Engineer: This site on small ribosomal subunit protein bS6 mixes exposed hydrophobic side chains with charged ones, across strands, loops and a helix. A binder has to cover the oily patches while compensating any charge it takes out of water. Ours is a nanobody.

The target sequence is MAHYEHVFLARQDLSQAQVDALAASATEIIEANDGKVTKTETWGLKNLAYKIERNRKAHFVLLNIEGPGSVVAELERQTRINEDVIRYMTIRMDEPEDGPSVMMRKNDRERKKRSDREERN

The starting nanobody is QVQLQESGGGLVQAGGSLRLSCAASGITIRDVFVAWYRQTPGKQRERIAIIIFGGIRNYVDSVKGRFTISRDDAKNTMYLQMNSLIPEDTAVYYCNLVRSGDTAGINFWGRGTQVTVSS

Predicted starting complex, target first:
Amino acid sequence: MAHYEHVFLARQDLSQAQVDALAASATEIIEANDGKVTKTETWGLKNLAYKIERNRKAHFVLLNIEGPGSVVAELERQTRINEDVIRYMTIRMDEPEDGPSVMMRKNDRERKKRSDREERN
Amino acid sequence: QVQLQESGGGLVQAGGSLRLSCAASGITIRDVFVAWYRQTPGKQRERIAIIIFGGIRNYVDSVKGRFTISRDDAKNTMYLQMNSLIPEDTAVYYCNLVRSGDTAGINFWGRGTQVTVSS
């Protein structure tokens, strides 16, 4: 099990009820994919130092997540297409397991996971 | 190759101050988000300060008002100013750089620097 922090920014014109619904929807995605939300932080509506997609403010929500890496992949896929979310990011809080060649190369990481799975099969 | 080097840790008496630095190479910090975490033995790493989207700085309640995160993009270095230190601040402090988008879970950690606050 790995530990993640997921932050998303919702567009400024949403009501608090709509922001809460976004957080609940994210939680449902996480739970449907063998994950668990261990903490929710609502930072509220914040003034941005610079505009993001024509927003001068944004609602900030942070989720602490415990689960397999596949939970974050699905969460980010659905978050990416959500019109109400203008930005998101995910931080893995555990140390990397791959050693000195931990490069920011998505394809190499995915290839390694497939190779390990194939060797065990 | 991305390398992060923390410095500025050490032993300090309660009520004192320290300034932690994290120098980055192999990556430009202007293009990423920056955070400080700390960890005590047997516990999970805790995010204590972050600069993220829109230049927003967020601090956990236990350090708010005492710690200040900053960045100097020209020097490719981030900082944590730690004032009014208490023994509960004793921990290993890690800097963290995070990229967003399709590369979820990819981030970079420093080796950590020990901060010890004596009573």

Analyst: Each effect on binding described here, like each structure, comes from a predictive model and not from an experiment. Numbering runs sequentially along each chain, with no antibody scheme, and replacements are always in the binder.

Engineer: What does Ile56Lys do? In CDR2, Ile56 rests against target Lys46, Leu48 and Phe60.

Analyst: The mutant ranks far worse than the start, with no reliable placement on the target. Lysine probably brings an unwelcome charge onto a hydrophobic patch, beside another lysine.

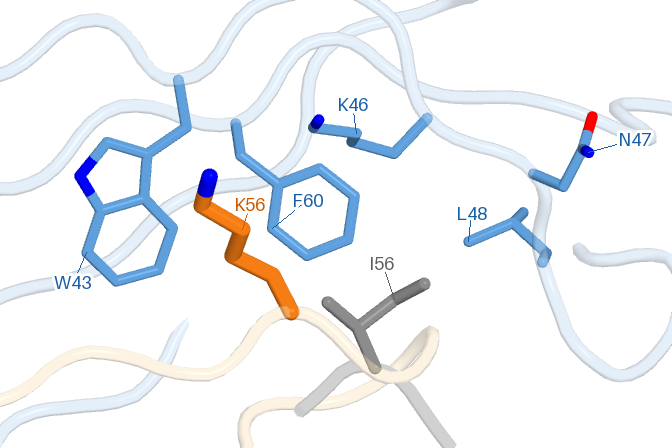
Ile56Lys is shown with the old side chain gray, the new one orange, and target Trp43, Lys46, Asn47, Leu48 and Phe60 blue. Here and below, any dashes link polar atoms that lie close in one sampled model; the discussion ignores those that don't recur across predictions.

Engineer: And Ile56Gln with Gly54Val? The glycine's backbone hydrogen-bonds to target Tyr50 and the backbone of target Ala49.

Analyst: That pair is far inferior by the score, and its binding mode is uncertain. Glutamine may be too polar, or valine may strain the loop; the two effects cannot be separated.

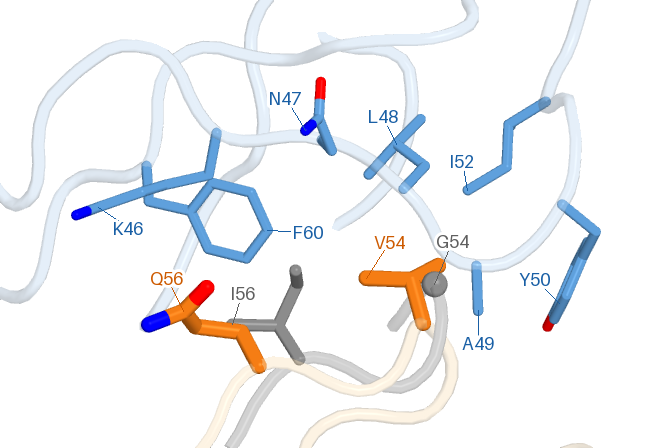
Gly54Val and Ile56Gln are shown near target Lys46, Leu48, Ala49, Tyr50 and Phe60.

Engineer: In CDR3, what about Ser100Phe with Phe108Val? Ser100 grazes target Tyr88, and Phe108 has no lasting target contact.

Analyst: This is computed to be highly unfavorable, and no dependable complex emerges. The old contacts do not explain why.

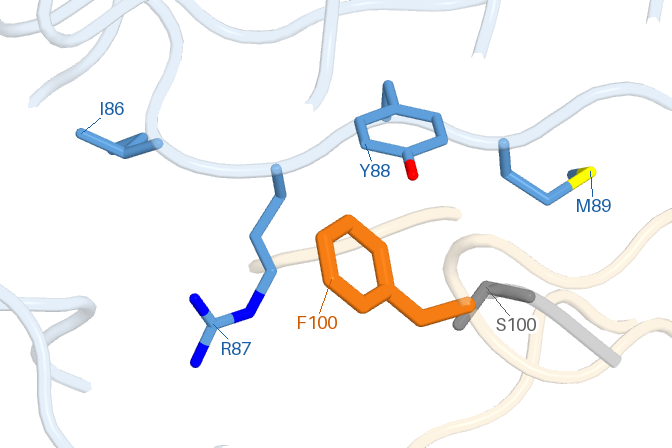
Ser100Phe is shown beside target Ile86, Arg87, Tyr88 and Met89.

Engineer: Take Phe33Met, Asn58His, Arg99Tyr and Gly105Lys together. Phe33 in CDR1 lies on target Met89, and Asn58 in CDR2 on target Trp43. In CDR3, Arg99 has no steady partner, while Gly105 skims target Thr90 and Arg92.

Analyst: The mutant ranks worse. Met33 and His58 keep the old packing, His58 hydrogen-bonds to target Glu41, Lys105 pairs with target Glu76, and Tyr99 stays unengaged. But the binder shifts, losing Arg47's salt bridge to target Glu41 and some packing on target Met89 and Met93, which may outweigh the gains.

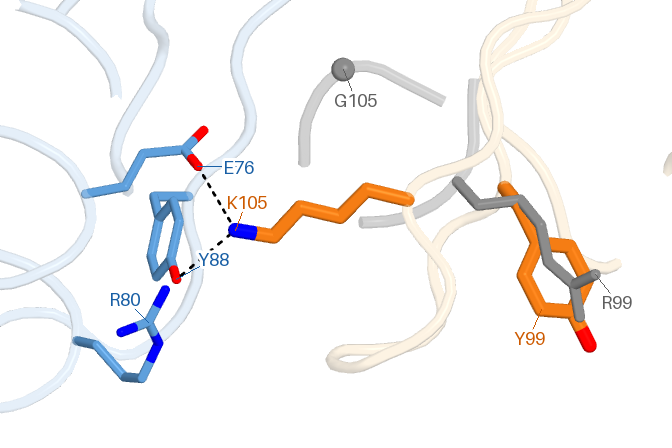
Gly105Lys and Arg99Tyr are shown with target Glu76, Arg80 and Tyr88, the old binder overlaid on the new pose.

Engineer: How about Ala104Pro alone? That CDR3 alanine sits against target Glu76.

Analyst: It is inferior by the score, so the start remains the working design. Proline hardly reaches that glutamate, and the shifted binder loses contacts with target Met89 and Met93. Its rigid ring may restrict the loop.

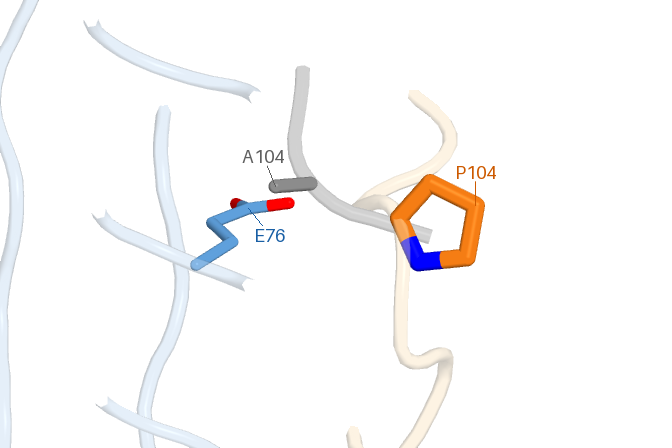
Ala104Pro is shown near target Glu76, the old binder overlaid on the new pose.

Engineer: What of Gly55Asp, Ile56Val, Ser100Arg and Ala104Ile? Gly55 brushes target Tyr50, and the others have the contacts already described.

Analyst: This mutant ranks better and becomes the working design. Val56 keeps isoleucine's partners, Asp55 meets target Ala49, Arg100 meets target Met89, and Ile104 covers target Thr90, Ile91 and Arg92. The pose moves, giving up some framework contacts but adding backbone hydrogen bonds from Arg57 to target Lys46 and from Gly105 to target Thr90. Closer pairing of CDR3 with that strand may help, though no single replacement can take the credit.

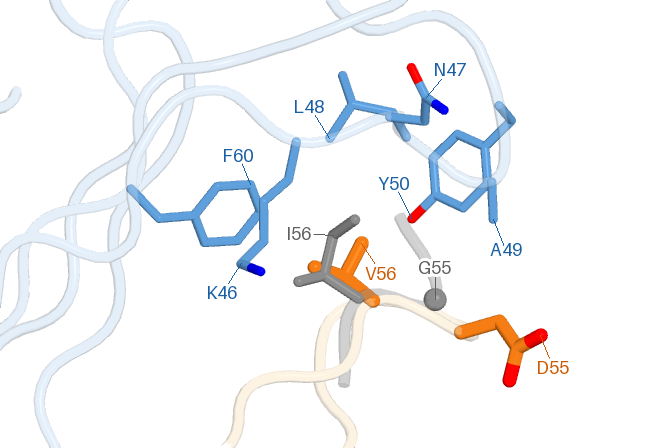
Ile56Val and Gly55Asp are shown with target Lys46, Leu48, Ala49, Tyr50 and Phe60.

Engineer: From there, what does Phe53Lys do? This CDR2 ring now touches target Leu9, Phe60 and Arg87.

Analyst: It is computed to be strongly unfavorable, leaving no trustworthy pose. Losing the ring and putting a positive charge near target Arg87 plausibly both hurt.

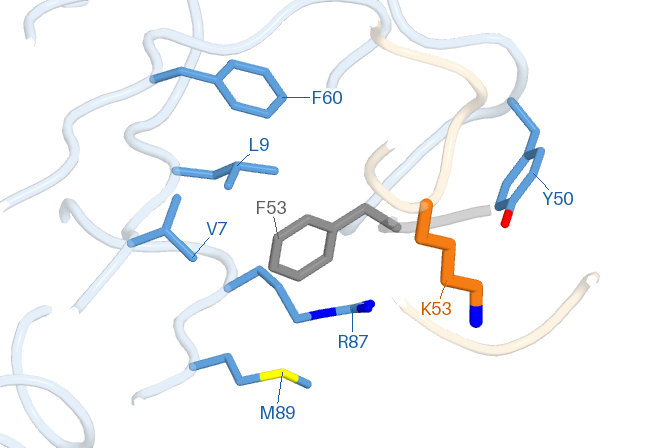
Phe53Lys is shown among target Val7, Leu9, Phe60, Arg87 and Met89.

Engineer: And Phe53Pro with Gly105Ser, changing that ring and the glycine bonded to target Thr90?

Analyst: Together they rank worse. Ser105 hydrogen-bonds to target Glu76 and the target Thr90 backbone, but Pro53 makes only glancing contacts. The binder shifts, and Arg57 loses its bond to target Lys46. Proline probably leaves the ring's space underfilled.

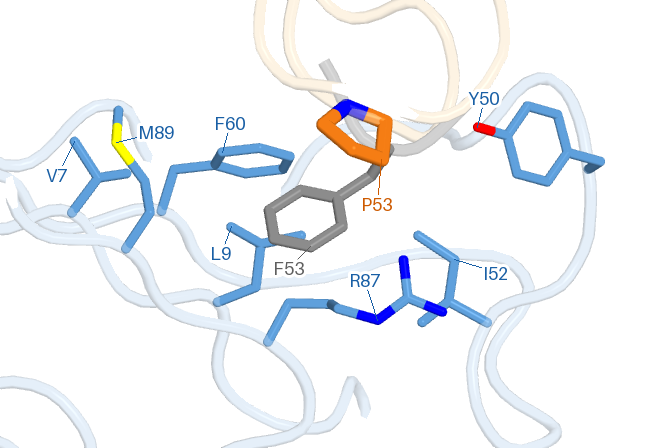
Phe53Pro is shown with target Leu9, Tyr50, Ile52, Phe60 and Arg87.

Engineer: Consider Ile50Leu, Ile52Leu, Phe53Asp and Ile104Val. Both CDR2 isoleucines touch target Trp43, and binder Ile52 also reaches target Phe60. Phe53 and Ile104 sit as before.

Analyst: By the score, this mutant is far inferior. The leucines keep their partners, but Asp53 only skims target Leu48 and Tyr50, Val104 moves to target Glu76, and Gly105 loses its backbone bond. The missing ring is a likely contributor, though it is not isolated here.

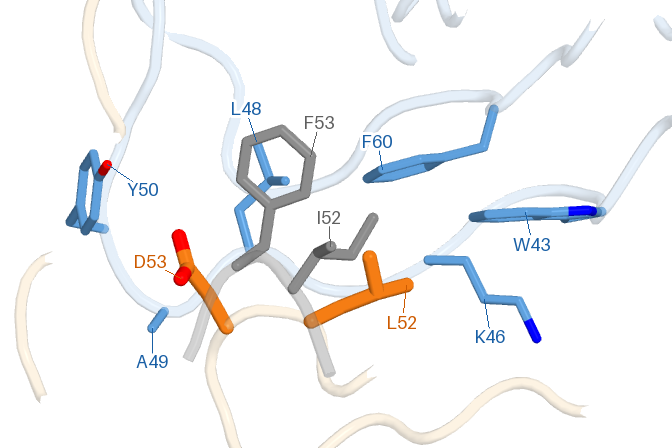
Phe53Asp and Ile52Leu are shown with target Trp43, Leu48, Tyr50 and Phe60, the old binder overlaid on the new pose.

Engineer: What about Val98Ser with Ile104Asp in CDR3? Val98 contacts target Ile91, and Ile104 spans target Thr90 to Arg92.

Analyst: It ranks far worse. Ser98 still reaches target Ile91, but Asp104 finds no stable partner, and Gly105's backbone bond disappears as the pose changes. Polar side chains seem poorly suited to covering this strand.

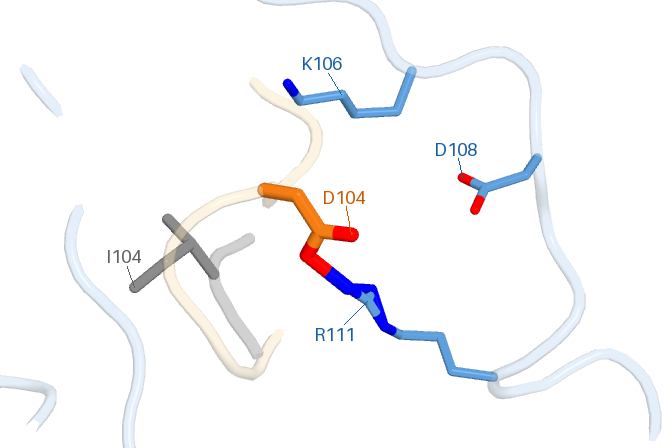
Ile104Asp is shown with target Lys106, Asp108 and Arg111, the old binder overlaid on the new pose.

Engineer: And Phe33Lys with Asn58Leu? Phe33 rests on target Met89, and Asn58 on target Trp43 and Lys46.

Analyst: The pair is computed to be unfavorable. Both keep their partners, with Lys33 adding target Ile91 and Leu58 adding target Phe60. However, binder Ile52 comes away from target Trp43 and Phe60, and Arg47 loses its bridge to target Glu41. The rearrangement may cost more than it returns.

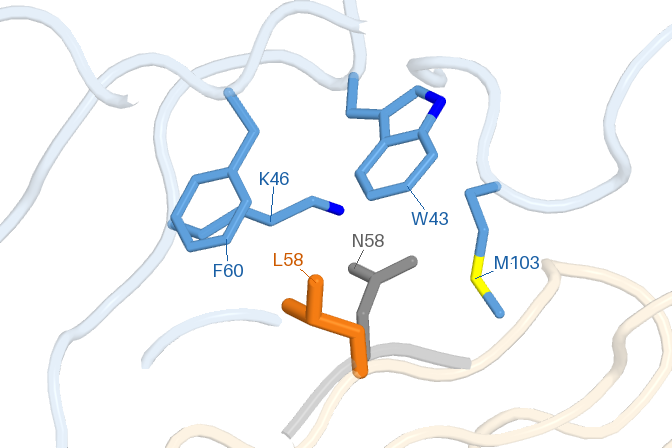
Asn58Leu is shown with target Trp43, Lys46, Phe60 and Met103, the old binder overlaid on the new pose.

Engineer: What if that asparagine alone changes, as Asn58Tyr?

Analyst: The result is far inferior by the score. Tyr58 keeps target Trp43 but not target Lys46, and binder Arg47, Ile50 and Val56 each lose a contact. Histidine, leucine and tyrosine here all accompany a shifted pose, suggesting limited room.

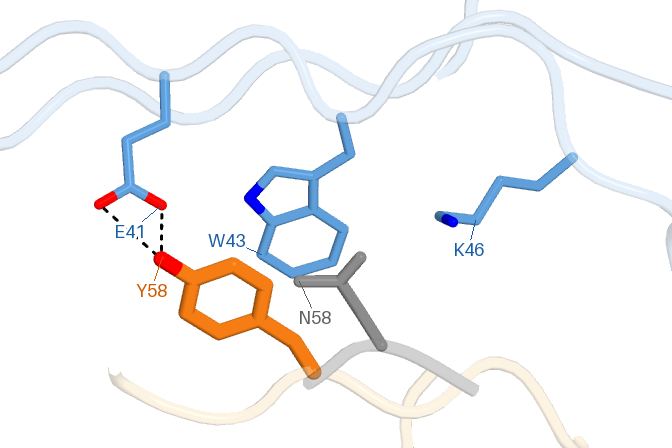
Asn58Tyr is shown beside target Glu41, Trp43 and Lys46.

Engineer: How does Phe53Arg fare, replacing the ring against target Leu9, Phe60 and Arg87?

Analyst: It ranks far worse, without a credible bound arrangement. As with lysine, a cation seems mismatched to a hydrophobic patch bordered by arginine.

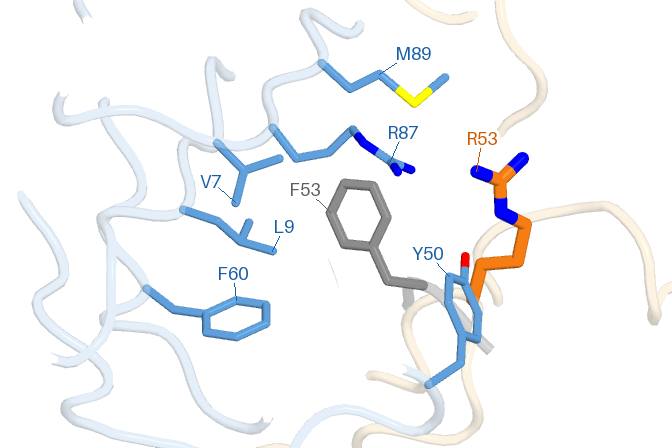
Phe53Arg is shown with target Leu9, Phe60, Arg87 and Met89, the mutant overlaid on the earlier design's pose.

Engineer: And Ile52Tyr? Binder Ile52 lies against target Trp43 and Phe60.

Analyst: This replacement is superior by the score and joins the working design. Tyr52 keeps both aromatic partners, reaches target Val7 and hydrogen-bonds to target Glu5. In the adjusted pose, Phe53 trades target Phe60 for target Tyr88 and Met89, and Gly54 regains its bond to target Ala49, although Arg47 and Ile50 each lose a contact. Tyrosine probably suits this boundary because its ring covers hydrophobic surface while its hydroxyl serves the neighboring acid.

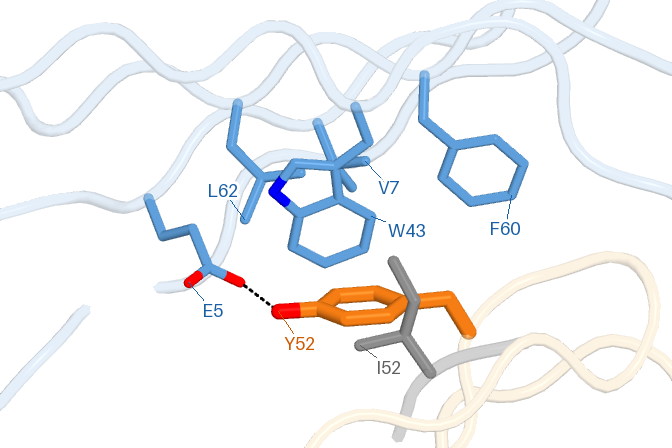
Ile52Tyr is shown among target Glu5, Val7, Trp43, Phe60 and Leu62.

Engineer: What about Asp55Tyr with Thr103Arg? Asp55 touches target Ala49, and Thr103 in CDR3 touches target Ala73 on the helix.

Analyst: The ranking is essentially unchanged, so neither is kept. Both retain their partners, and Tyr55 adds target Tyr50. These may be tolerant edge positions.

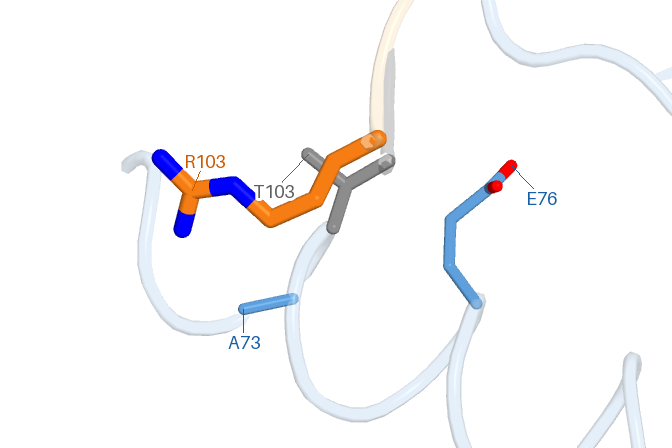
Thr103Arg is shown near target Ala73 and Glu76.

Engineer: And Phe53Trp with Asn107Gln? Phe53 contacts target Leu9, Arg87, Tyr88 and Met89, while Asn107 in CDR3 just brushes target Ile91 and Arg92.

Analyst: The mutant is computed to be favorable, and both replacements carry forward. Trp53 keeps those partners and adds target Val7, and Gln107 hydrogen-bonds to the target Arg92 backbone, while Asp55 leaves target Ala49. The broader ring, the longer amide or both could be responsible.

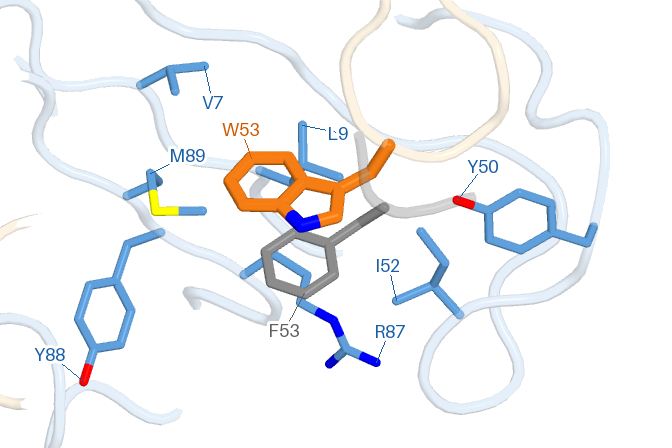
Phe53Trp is shown among target Val7, Leu9, Arg87, Tyr88 and Met89.

Engineer: What does Val98Gly do? The valine now sits on target Met89 and Ile91.

Analyst: It ranks far worse than the working design. Glycine scarcely meets target Met89, Phe33 and Trp53 lose target Val7, and Asn58 loses target Trp43. Valine's hydrophobic bulk appears to support packing beyond its own contacts.

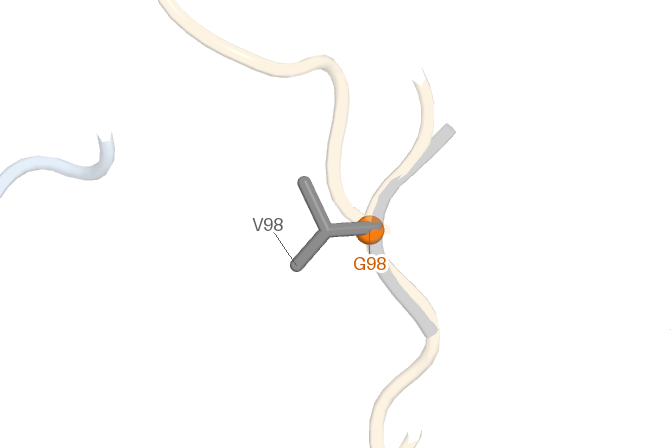
Val98Gly is shown with the old binder overlaid on the new pose and no target residue near enough to draw.

Engineer: And Trp53Asp, replacing the ring on target Val7, Leu9 and Arg87 to Met89?

Analyst: That is inferior by the score and is not kept. Asp53 forms a salt bridge with target Arg87 but gives up the other partners, and Arg100 loses its bridge to target Glu76. Charge pairing apparently cannot make up for the ring's coverage.

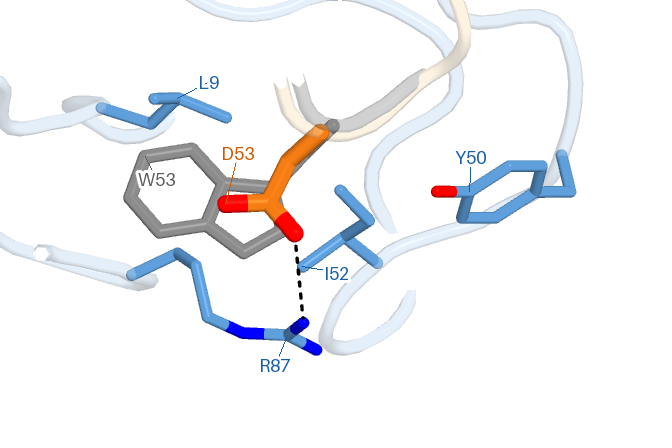
Trp53Asp is shown with target Leu9, Tyr50, Ile52 and Arg87, the old binder overlaid on the new pose.

Engineer: Which design is best overall?

Analyst: The one carrying Ile52Tyr, Phe53Trp, Gly55Asp, Ile56Val, Ser100Arg, Ala104Ile and Asn107Gln. It ranks far better than the start, and its interface is predicted with confidence.

Its sequence is QVQLQESGGGLVQAGGSLRLSCAASGITIRDVFVAWYRQTPGKQRERIAIIYWGDVRNYVDSVKGRFTISRDDAKNTMYLQMNSLIPEDTAVYYCNLVRRGDTIGIQFWGRGTQVTVSS

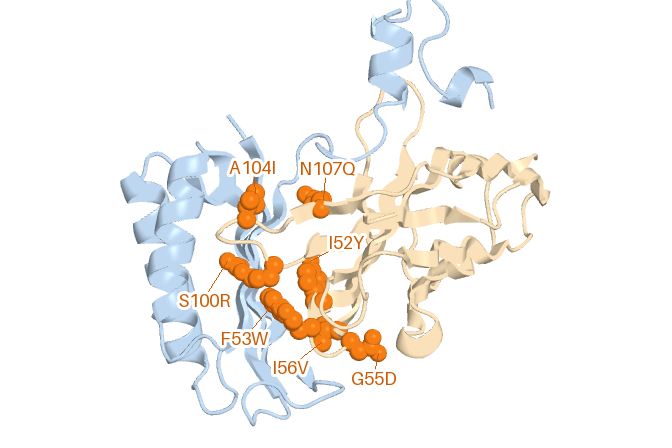
The final complex is shown with the target pale blue, the binder pale orange, and side chains that differ from the start as orange spheres.

Engineer: So what does this target want from a binder?

Analyst: The predictions favor a hydrophobic center with polar partners around it. In CDR2, that means tyrosine at 52, covering target Val7, Trp43 and Phe60 while bonding to target Glu5, and a large aromatic at 53, over target Leu9 and Arg87 to Met89. They also favor keeping glycine at 54, valine or isoleucine at 56, and the compact asparagine at 58. Binder Phe33 and Val98 cover target Met89 and Ile91.

In the best predicted CDR3, Ile104 lies against target Tyr4 and Arg92, Gly105 and Gln107 bond to the target strand's backbone, and Arg100 pairs with target Glu76, though these features arrive through combined replacements. Framework Arg47 adds a salt bridge to target Glu5.

The predictions argue against charge at 53, lysine at 56, tyrosine at 58, glycine at 98 and proline at 104, and less directly against polar replacements at 98 and 104. They favor new hydrogen bonds and salt bridges when the central packing survives.